Biochemist: The target is a DUF7716 domain-containing protein from Streptomyces.

Target sequence: MTLESVLRSINEIDDELIIYVPQAGHLSLASNVELLSLASVENVDPNLRYLLEVQLAKDVIETWSEWRNGTVPTVEEMFAAISYYAEWDSYIPVES

Starting minibinder: SSPFFKEFVREFLEAVKRVELPDLKAAYEEILERVLSKIEDEREREVVRLKSLYVYRLAKKKFPKYGREAAIEFVKRFL

A model of the two together, with the target as the first chain:
């Protein structure tokens, strides 16, 4: 499954899963991702890396919308928001 | 599961009981650094890091939304 398809269907995905992305290459909406439980962390394919928890990704997308008066984010805006949170441990700021 | 992860959980639980939300990240980082420094095996260290990150991120999320007690109860699940 692609990161794009995960983001578009994020509200249908089990809160307890974690988004894993390819270790190598530039992360994009076309990247093939895996959704794995915390219990799987000991056996995760070394070609994958832990990106963000599904539960937190839902919160990040919701917060993005709340800070922008309920604006529905595009999938590109969702991607930017979750990438920022995974890197900075904080919500992407509203642009000036 | 790793005794080092359990050590992280015990210490982080005490931090969640004690600190205000703005200080939670610094407490997490201090505890994690100390616990990880004890782990000789690189694979075990990475597993403990990732499990601890999961616990921290979700506790941090619960704290402002559902309050300190909800974050405490969540962290306790990993003892």
């Amino acid at each position: 499954m692609t990161l794009e398809s995960v983001l578009r269907s994020i509200n249908e995905i089990d809160d307890e899963l974690i988004i894993y992305v390819p270790q190598a290459g530039h992360l994009s909406l076309a990247s093939n991702v895996e959704l794995l439980s915390l219990a799987s962390v000991e056996n995760v394919d070394p070609n994958l890396r832990y990106l963000l928890e599904v539960q937190l990704a839902k919160d990040v997308i919701e917060t993005w919308s709340e800070w922008r008066n309920g604006t529905v984010p595009t999938v590109e805006e969702m991607f930017a928001a979750i990438s920022y949170y995974a890197e900075w441990d904080s919500y992407i700021p509203v642009e000036s | 599961s790793s005794p080092f992860f359990k050590e992280f959980v015990r210490e982080f639980l005490e931090a969640v009981k004690r600190v205000e939300l703005p200080d939670l990240k610094a407490a997490y980082e201090e505890i994690l650094e100390r616990v990880l420094s004890k782990i000789e095996d690189e694979r075990e260290r990475e597993v403990v890091r990732l499990k601890s990150l999961y616990v921290y991120r979700l506790a941090k999320k619960k704290f402002p939304k559902y309050g300190r007690e909800a974050a405490i109860e969540f962290v306790k699940r990993f003892l």

Structural biologist: All structures and binding outcomes here are computed predictions, not measurements.

Biochemist: The first trial pairs Arg57Val with Lys65His. Binder Arg57 salt-bridges target Glu53, hydrogen-bonds to the Leu51 backbone and lies against Leu52 and Leu56; binder Lys65 grazes target Glu62. Do these swaps weaken binding?

Structural biologist: Yes, predicted binding is far weaker, and no reliable complex emerges. Valine lacks arginine's reach and charge, a plausible cause, though the swaps aren't tested separately.

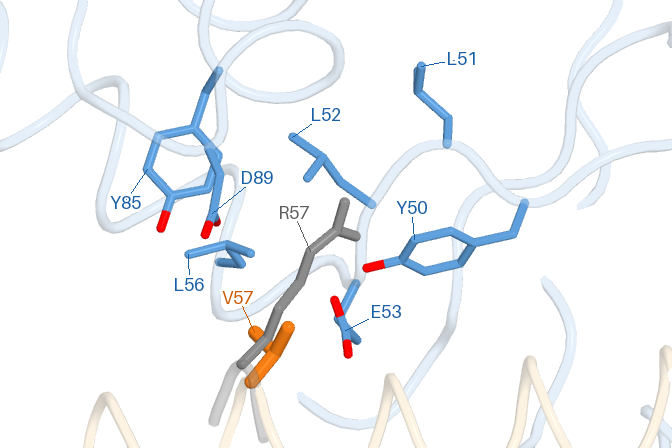
Arg57Val near target Leu51, Glu53 and Leu56, with the old side chain gray, the new one orange and target residues blue. Only one of the repeated predictions is pictured each time, with dashes for its possible hydrogen bonds; only those that persist from model to model count as bonds in the text.

Biochemist: Take Val47Asp, Leu50Ile and Arg57Lys. Besides Arg57's contacts, binder Val47 touches target Glu42, and binder Leu50 meets target Val41 and Tyr50. Gain or loss?

Structural biologist: Seemingly a large loss, with no dependable docking predicted. Aspartate may repel target Glu42, and lysine keeps the charge but not arginine's broad hydrogen-bonding head.

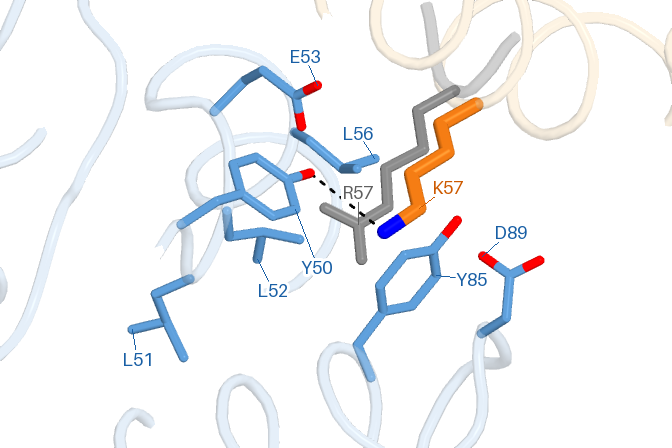
Arg57Lys near target Leu51, Leu52 and Glu53.

Biochemist: Classify Lys25Ser, Tyr54His and Leu58Gln: enhancing, neutral or detrimental? Binder Lys25 salt-bridges target Asp89, Tyr54 rests on target Ile18, Leu38 and Glu53, and Leu58 on target Glu53 and Gln55.

Structural biologist: Strongly detrimental in the prediction, leaving the binder's placement uncertain. Histidine and glutamine probably supply less of the nonpolar surface this region needs.

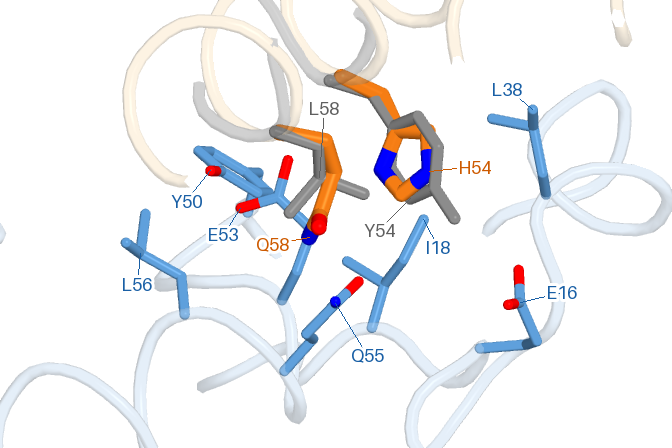
Tyr54His and Leu58Gln near target Ile18, Leu38, Glu53 and Gln55.

Biochemist: How do Lys51Met and Lys65Arg change affinity? Binder Lys51 lies along target Leu38 and Val41 and salt-bridges Glu42, while Lys65 only brushes target Glu62.

Structural biologist: They probably lower it sharply; no convincing complex is predicted. Methionine cannot pair with target Glu42, making it the likelier cause.

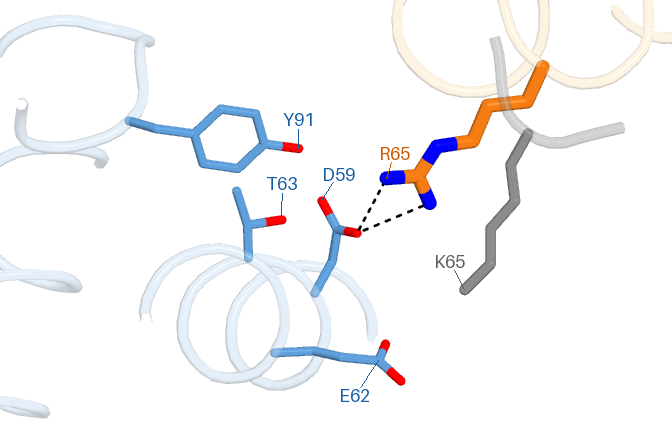
Lys65Arg near target Asp59 and Glu62.

Biochemist: Determine whether binding rises after Leu50Tyr and Pro64Met. Binder Leu50 contacts target Val41 and Tyr50, and Pro64 has no stable partner.

Structural biologist: Yes, predicted binding rises, and this becomes the working design. The new tyrosine also reaches target Tyr20, and methionine settles against target Tyr91. Binder Lys61 now hydrogen-bonds to target Gln55 instead of packing there, and Lys25 drops its salt bridge. Either swap could help by burying more aromatic surface.

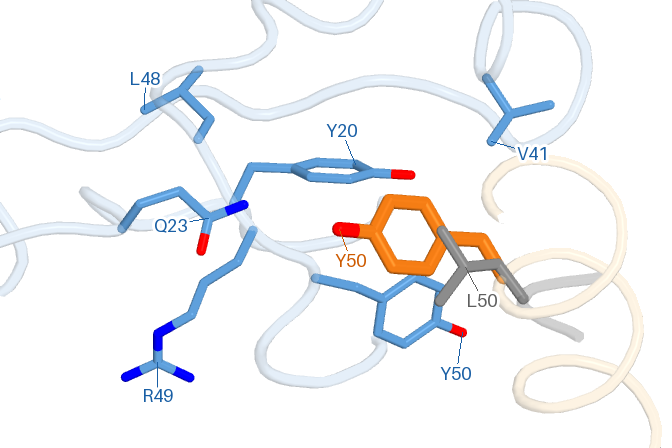
Leu50Tyr near target Tyr20, Val41 and Tyr50.

Biochemist: Is binding better after Arg43His, Tyr54Phe and Arg57Tyr? Binder Arg43 bonds to the target backbone at Glu42 and Val44. Tyr54 touches target Ile18, Leu38, Tyr50 and Glu53, and Arg57 now also bonds to target Ala86's backbone.

Structural biologist: No, it is predicted to be far worse, without a trustworthy arrangement. Removing both arginines against this acidic surface may explain it, so phenylalanine's own effect is unknown.

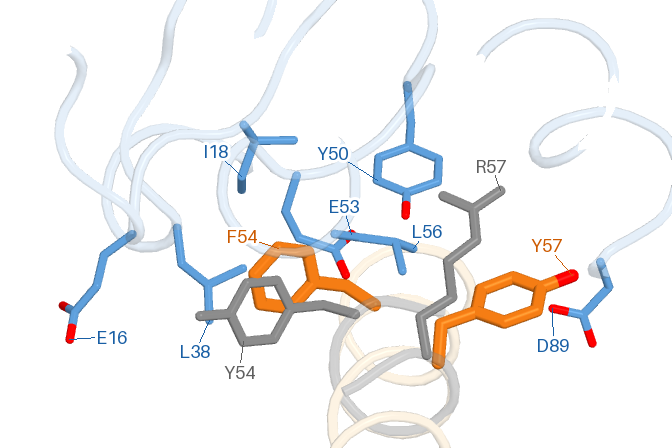
Tyr54Phe and Arg57Tyr near target Ile18, Leu38 and Glu53.

Biochemist: Binder Lys61 hydrogen-bonds to target Gln55 and lies against Leu56 and Asp59. Does Lys61Leu make the binder less effective?

Structural biologist: No, more effective by prediction, so it joins the working design. Leucine nestles against all of those target residues, although binder Tyr50 slips off target Tyr20 and Val41. This site apparently values nonpolar packing over charge, despite the nearby aspartate.

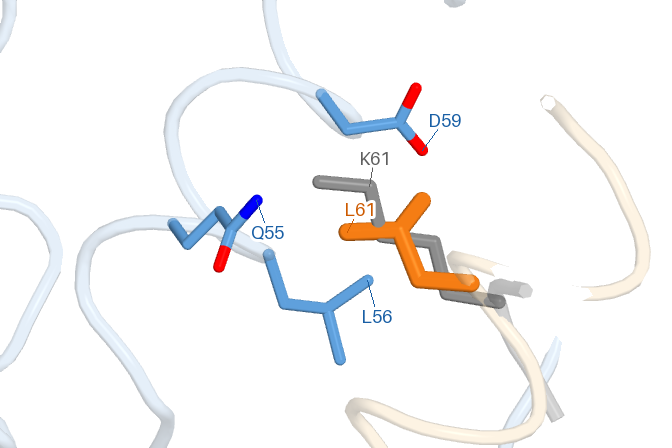
Lys61Leu near target Gln55, Leu56 and Asp59.

Biochemist: Are Tyr54Leu, Leu58Ile and Lys62Gly a gain or a loss? Binder Tyr54 covers target Ile18, Leu38 and Glu53, Leu58 meets target Glu53, and Lys62 skims target Gln55.

Structural biologist: A large predicted loss. Leu54 shifts to target Ile18, Val41 and Tyr50, Ile58 makes only glancing contact, and Gly62 none that lasts. Binder Val47 and Lys51 lose packing too. Arg57 gains bonds to target Tyr85 and Asp89, but these seemingly cannot offset the poorer fit.

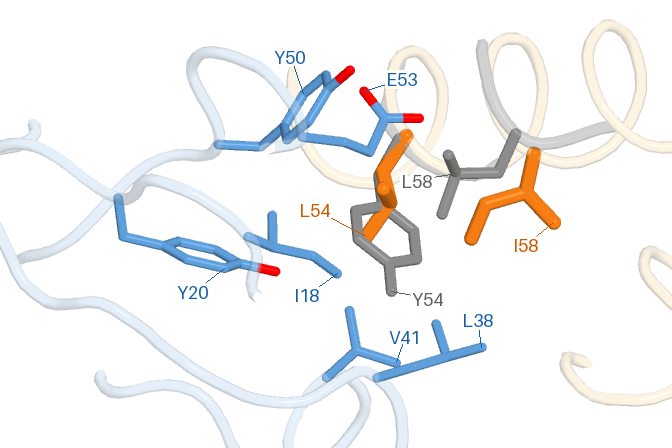
Tyr54Leu and Leu58Ile near target Ile18, Leu38 and Glu53, with the old binder overlaid on the new pose.

Biochemist: How would you classify Lys62Tyr alone, given binder Lys62's faint contact with target Gln55?

Structural biologist: Neutral in the prediction, and not retained. Tyrosine hydrogen-bonds to target Gln55, and binder Tyr50 regains target Tyr20 and Val41. A bond at the rim may merely replace one with water.

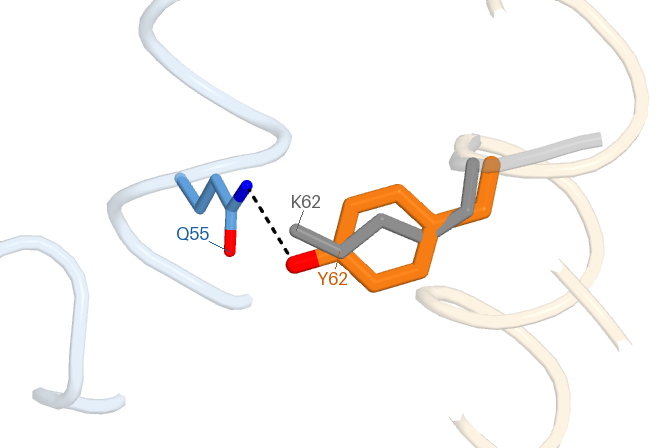
Lys62Tyr beside target Gln55.

Biochemist: How does affinity change if Lys62Tyr comes with Arg77Thr? Binder Arg77 just grazes target Glu16, as Lys62 does target Gln55.

Structural biologist: Predicted affinity stays about the same, as does the working design. Tyr62 bonds to and leans on target Gln55, while Thr77 finds no lasting partner. Arg77 therefore looks dispensable.

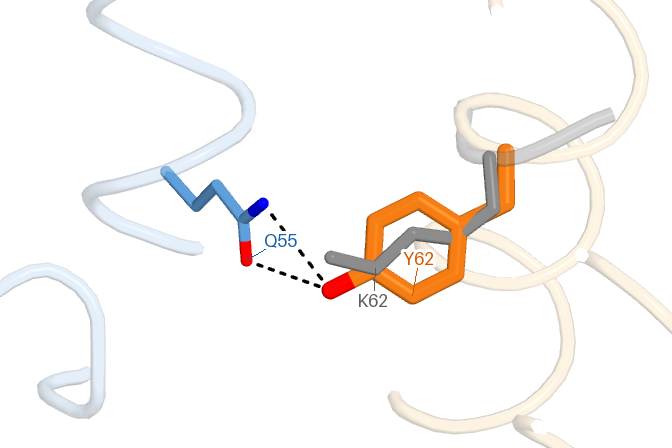
Lys62Tyr, from the paired swaps, beside target Gln55.

Biochemist: Does binding rise after Ser1Lys, Lys25Arg and Lys65Asn? Binder Ser1 has no regular contact. In the working design, Lys25 again salt-bridges target Asp89, and Lys65 pairs with target Asp59.

Structural biologist: No, predicted binding stays flat, and none is kept. Lys1 remains free, Arg25 preserves the bridge and bonds to target Trp88's backbone, and Asn65 scarcely reaches target Asp59. These peripheral changes may be minor or may cancel.

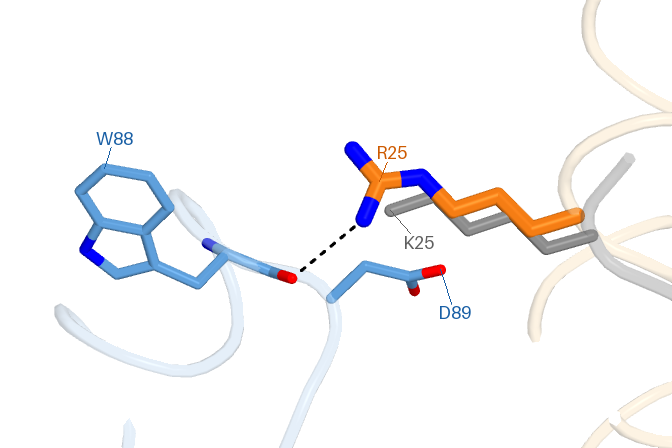
Lys25Arg near target Trp88 and Asp89.

Biochemist: Is binding better with Val19Thr and Tyr50Phe? Binder Val19 sits in a loop without stable target contact, and binder Tyr50 rests on the target's own Tyr50.

Structural biologist: No, it is predicted to be much worse. Phe50 touches target Tyr20, Val41 and Tyr50, and Thr19 stays unengaged, but binder Val47, Lys51 and Arg57 each lose a contact. The contacts don't clearly explain so large a drop; the missing hydroxyl or a disturbed loop might.

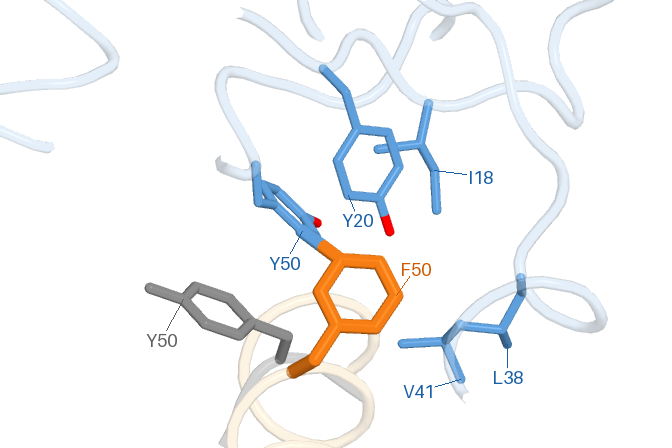
Tyr50Phe near target Tyr20, Val41 and Tyr50.

Biochemist: Do Lys25Gly, Tyr50Gln and Lys62Tyr weaken binding? Binder Lys25 pairs with target Asp89, binder Tyr50 lies on target Tyr50, and Lys62 brushes target Gln55.

Structural biologist: No, predicted binding strengthens, and all three enter the working design. Gly25 gives up the contact. Gln50 hydrogen-bonds to target Tyr20 while lying against it, Val41 and Tyr50. Tyr62 bonds to target Gln55, and binder Tyr54's backbone to target Tyr50. Since Lys62Tyr alone is neutral, glutamine's mix of packing and polarity is an appealing explanation, but glycine or the combination could be responsible.

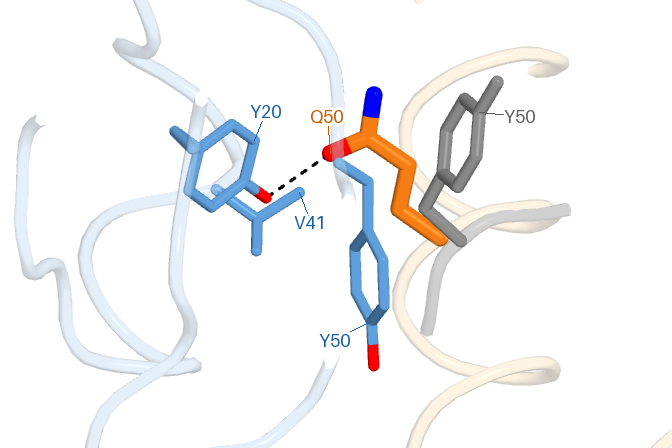
Tyr50Gln near target Tyr20, Val41 and Tyr50.

Biochemist: Leu53Trp with Lys60Glu: gain or loss? Binder Leu53 touches target Tyr50, and Lys60 both salt-bridges target Asp89 and bonds to its backbone.

Structural biologist: Seemingly a heavy loss in the prediction. Tryptophan still meets target Tyr50, but Glu60 disengages, and binder Tyr56 loses its hydrogen bond to target Asp89, although Arg57 gains a bridge there. Charge repulsion is a likely cause, with tryptophan's bulk possibly contributing.

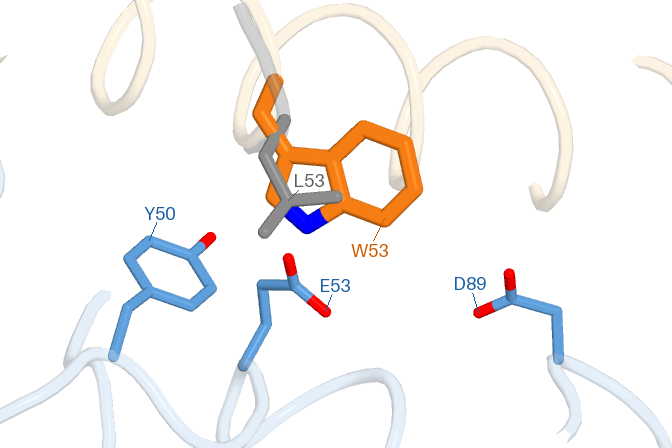
Leu53Trp near target Tyr50 and Glu53.

Biochemist: Classify Arg43Gln, Tyr54Arg and Leu58Ala. Binder Arg43 now only skims target Glu42, Tyr54 covers target Ile18, Leu38 and Glu53, and Leu58 meets target Glu53.

Structural biologist: Severely detrimental by prediction, with no credible binding geometry. Putting a charge on a largely nonpolar patch while shrinking its neighbour probably undermines the central packing.

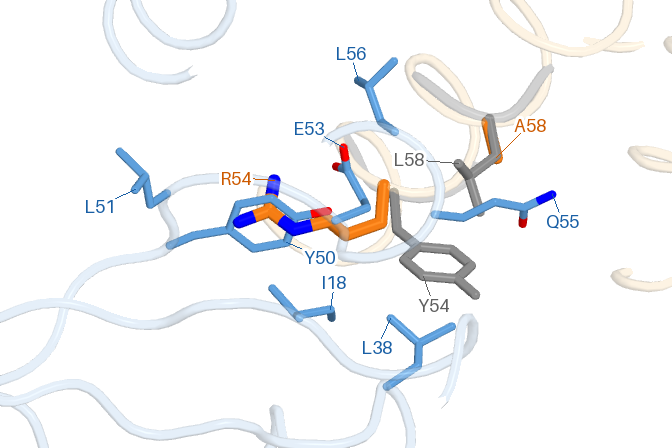
Tyr54Arg and Leu58Ala near target Ile18, Leu38 and Glu53, with the variant overlaid on the earlier pose.

Biochemist: How does Tyr54Trp alone change affinity? Besides that packing, binder Tyr54 bonds through its backbone to target Tyr50.

Structural biologist: Predicted affinity falls. Tryptophan keeps the same packing partners but loses the backbone bond. The larger ring may nudge the helix out of position.

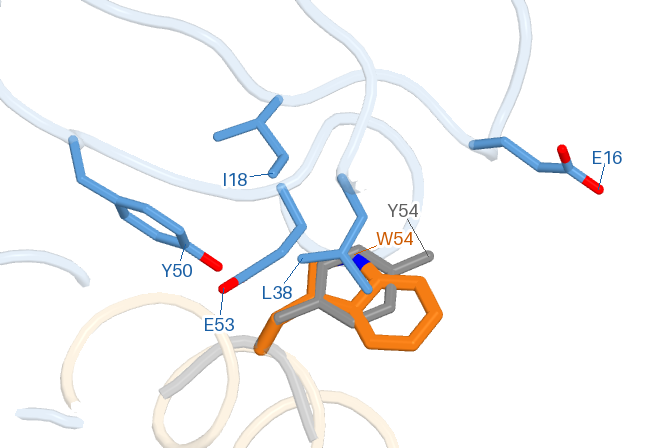
Tyr54Trp near target Ile18, Leu38, Tyr50 and Glu53.

Biochemist: Determine whether binding rises after Gln50Gly, Tyr56Asn and Leu58Phe. Binder Gln50 bonds to target Tyr20, Tyr56 bonds to and lies against target Asp89, and Leu58 touches target Glu53.

Structural biologist: No, predicted binding falls steeply, and no well-defined complex remains. Glycine removes a contacting side chain and may loosen the helix, asparagine may fall short, and phenylalanine may crowd its site.

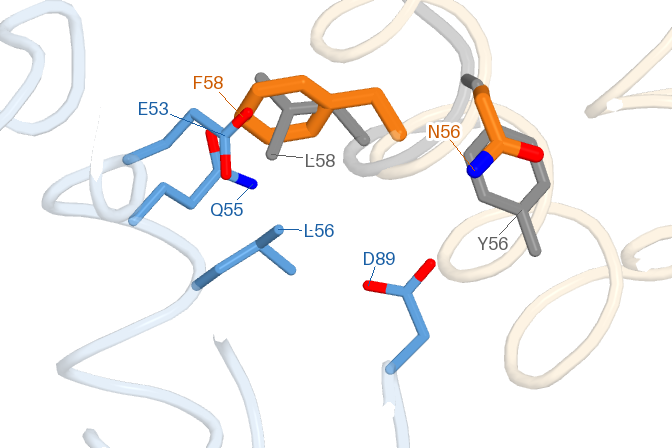
Leu58Phe and Tyr56Asn near target Glu53, Gln55 and Asp89.

Biochemist: Binder Met64 rests on target Tyr91. Is binding better after Met64Gln?

Structural biologist: Not better; essentially unchanged in the prediction, so methionine stays. Glutamine keeps the packing and adds a hydrogen bond to target Tyr91, while binder Lys60 gains one to target Tyr85. Reaching the ring may matter more than polarity here.

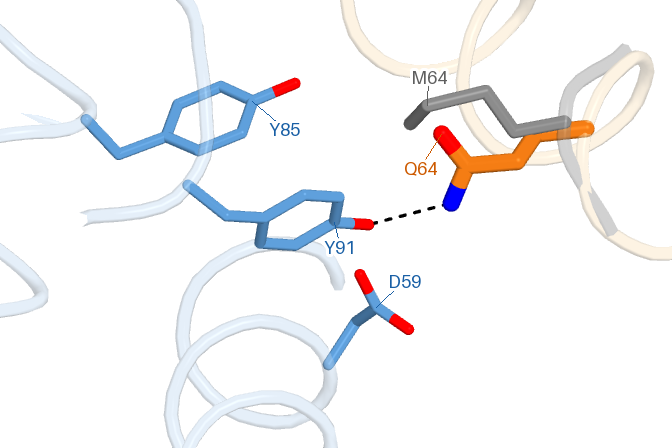
Met64Gln near target Tyr85 and Tyr91.

Biochemist: Which design is best overall?

Structural biologist: The working design carrying Lys25Gly, Leu50Gln, Lys61Leu, Lys62Tyr and Pro64Met. It is predicted to bind far better than the start, with a confidently modelled interface.

Final sequence: SSPFFKEFVREFLEAVKRVELPDLGAAYEEILERVLSKIEDEREREVVRQKSLYVYRLAKLYFMKYGREAAIEFVKRFL

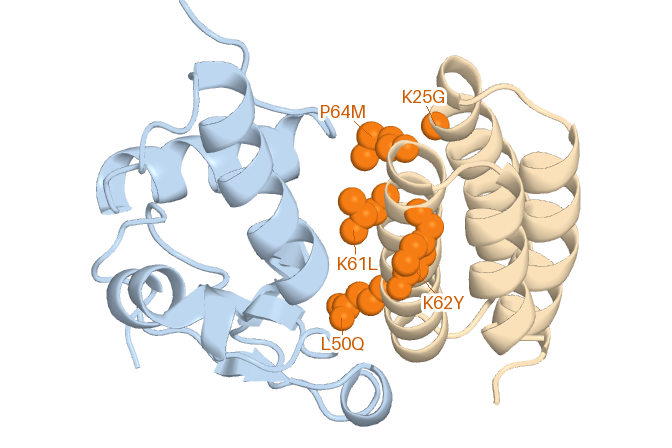
The final complex, target pale blue and binder pale orange, with side chains that differ from the start as orange spheres.

Biochemist: What does this target want from a binder?

Structural biologist: The predictions favor an interface carried by the binder's third helix, combining close packing with positive charges facing target acids. They favor Arg57 against target Glu53 and nearby backbone, Lys51 against target Glu42, and Lys60 with Tyr56 against target Asp89. That evidence comes from combined swaps, so individual contributions remain uncertain.

For packing, they favor tyrosine at binder position 54 over target Ile18 and Leu38, supported by Val47, Leu53 and Leu58, and leucine at 61 against target Leu56, the only gain traced to a single swap. Position 50 seems to suit a side chain that packs yet has a polar tip, such as glutamine beside target Tyr20. Methionine or glutamine serves at 64, against target Tyr91. Binder positions 25, 62, 65 and 77 appear more forgiving.

The predictions discourage replacing Arg57, resizing Tyr54, and placing acids opposite target Glu42 or Asp89. They also give no assurance that an extra hydrogen bond at the rim improves binding.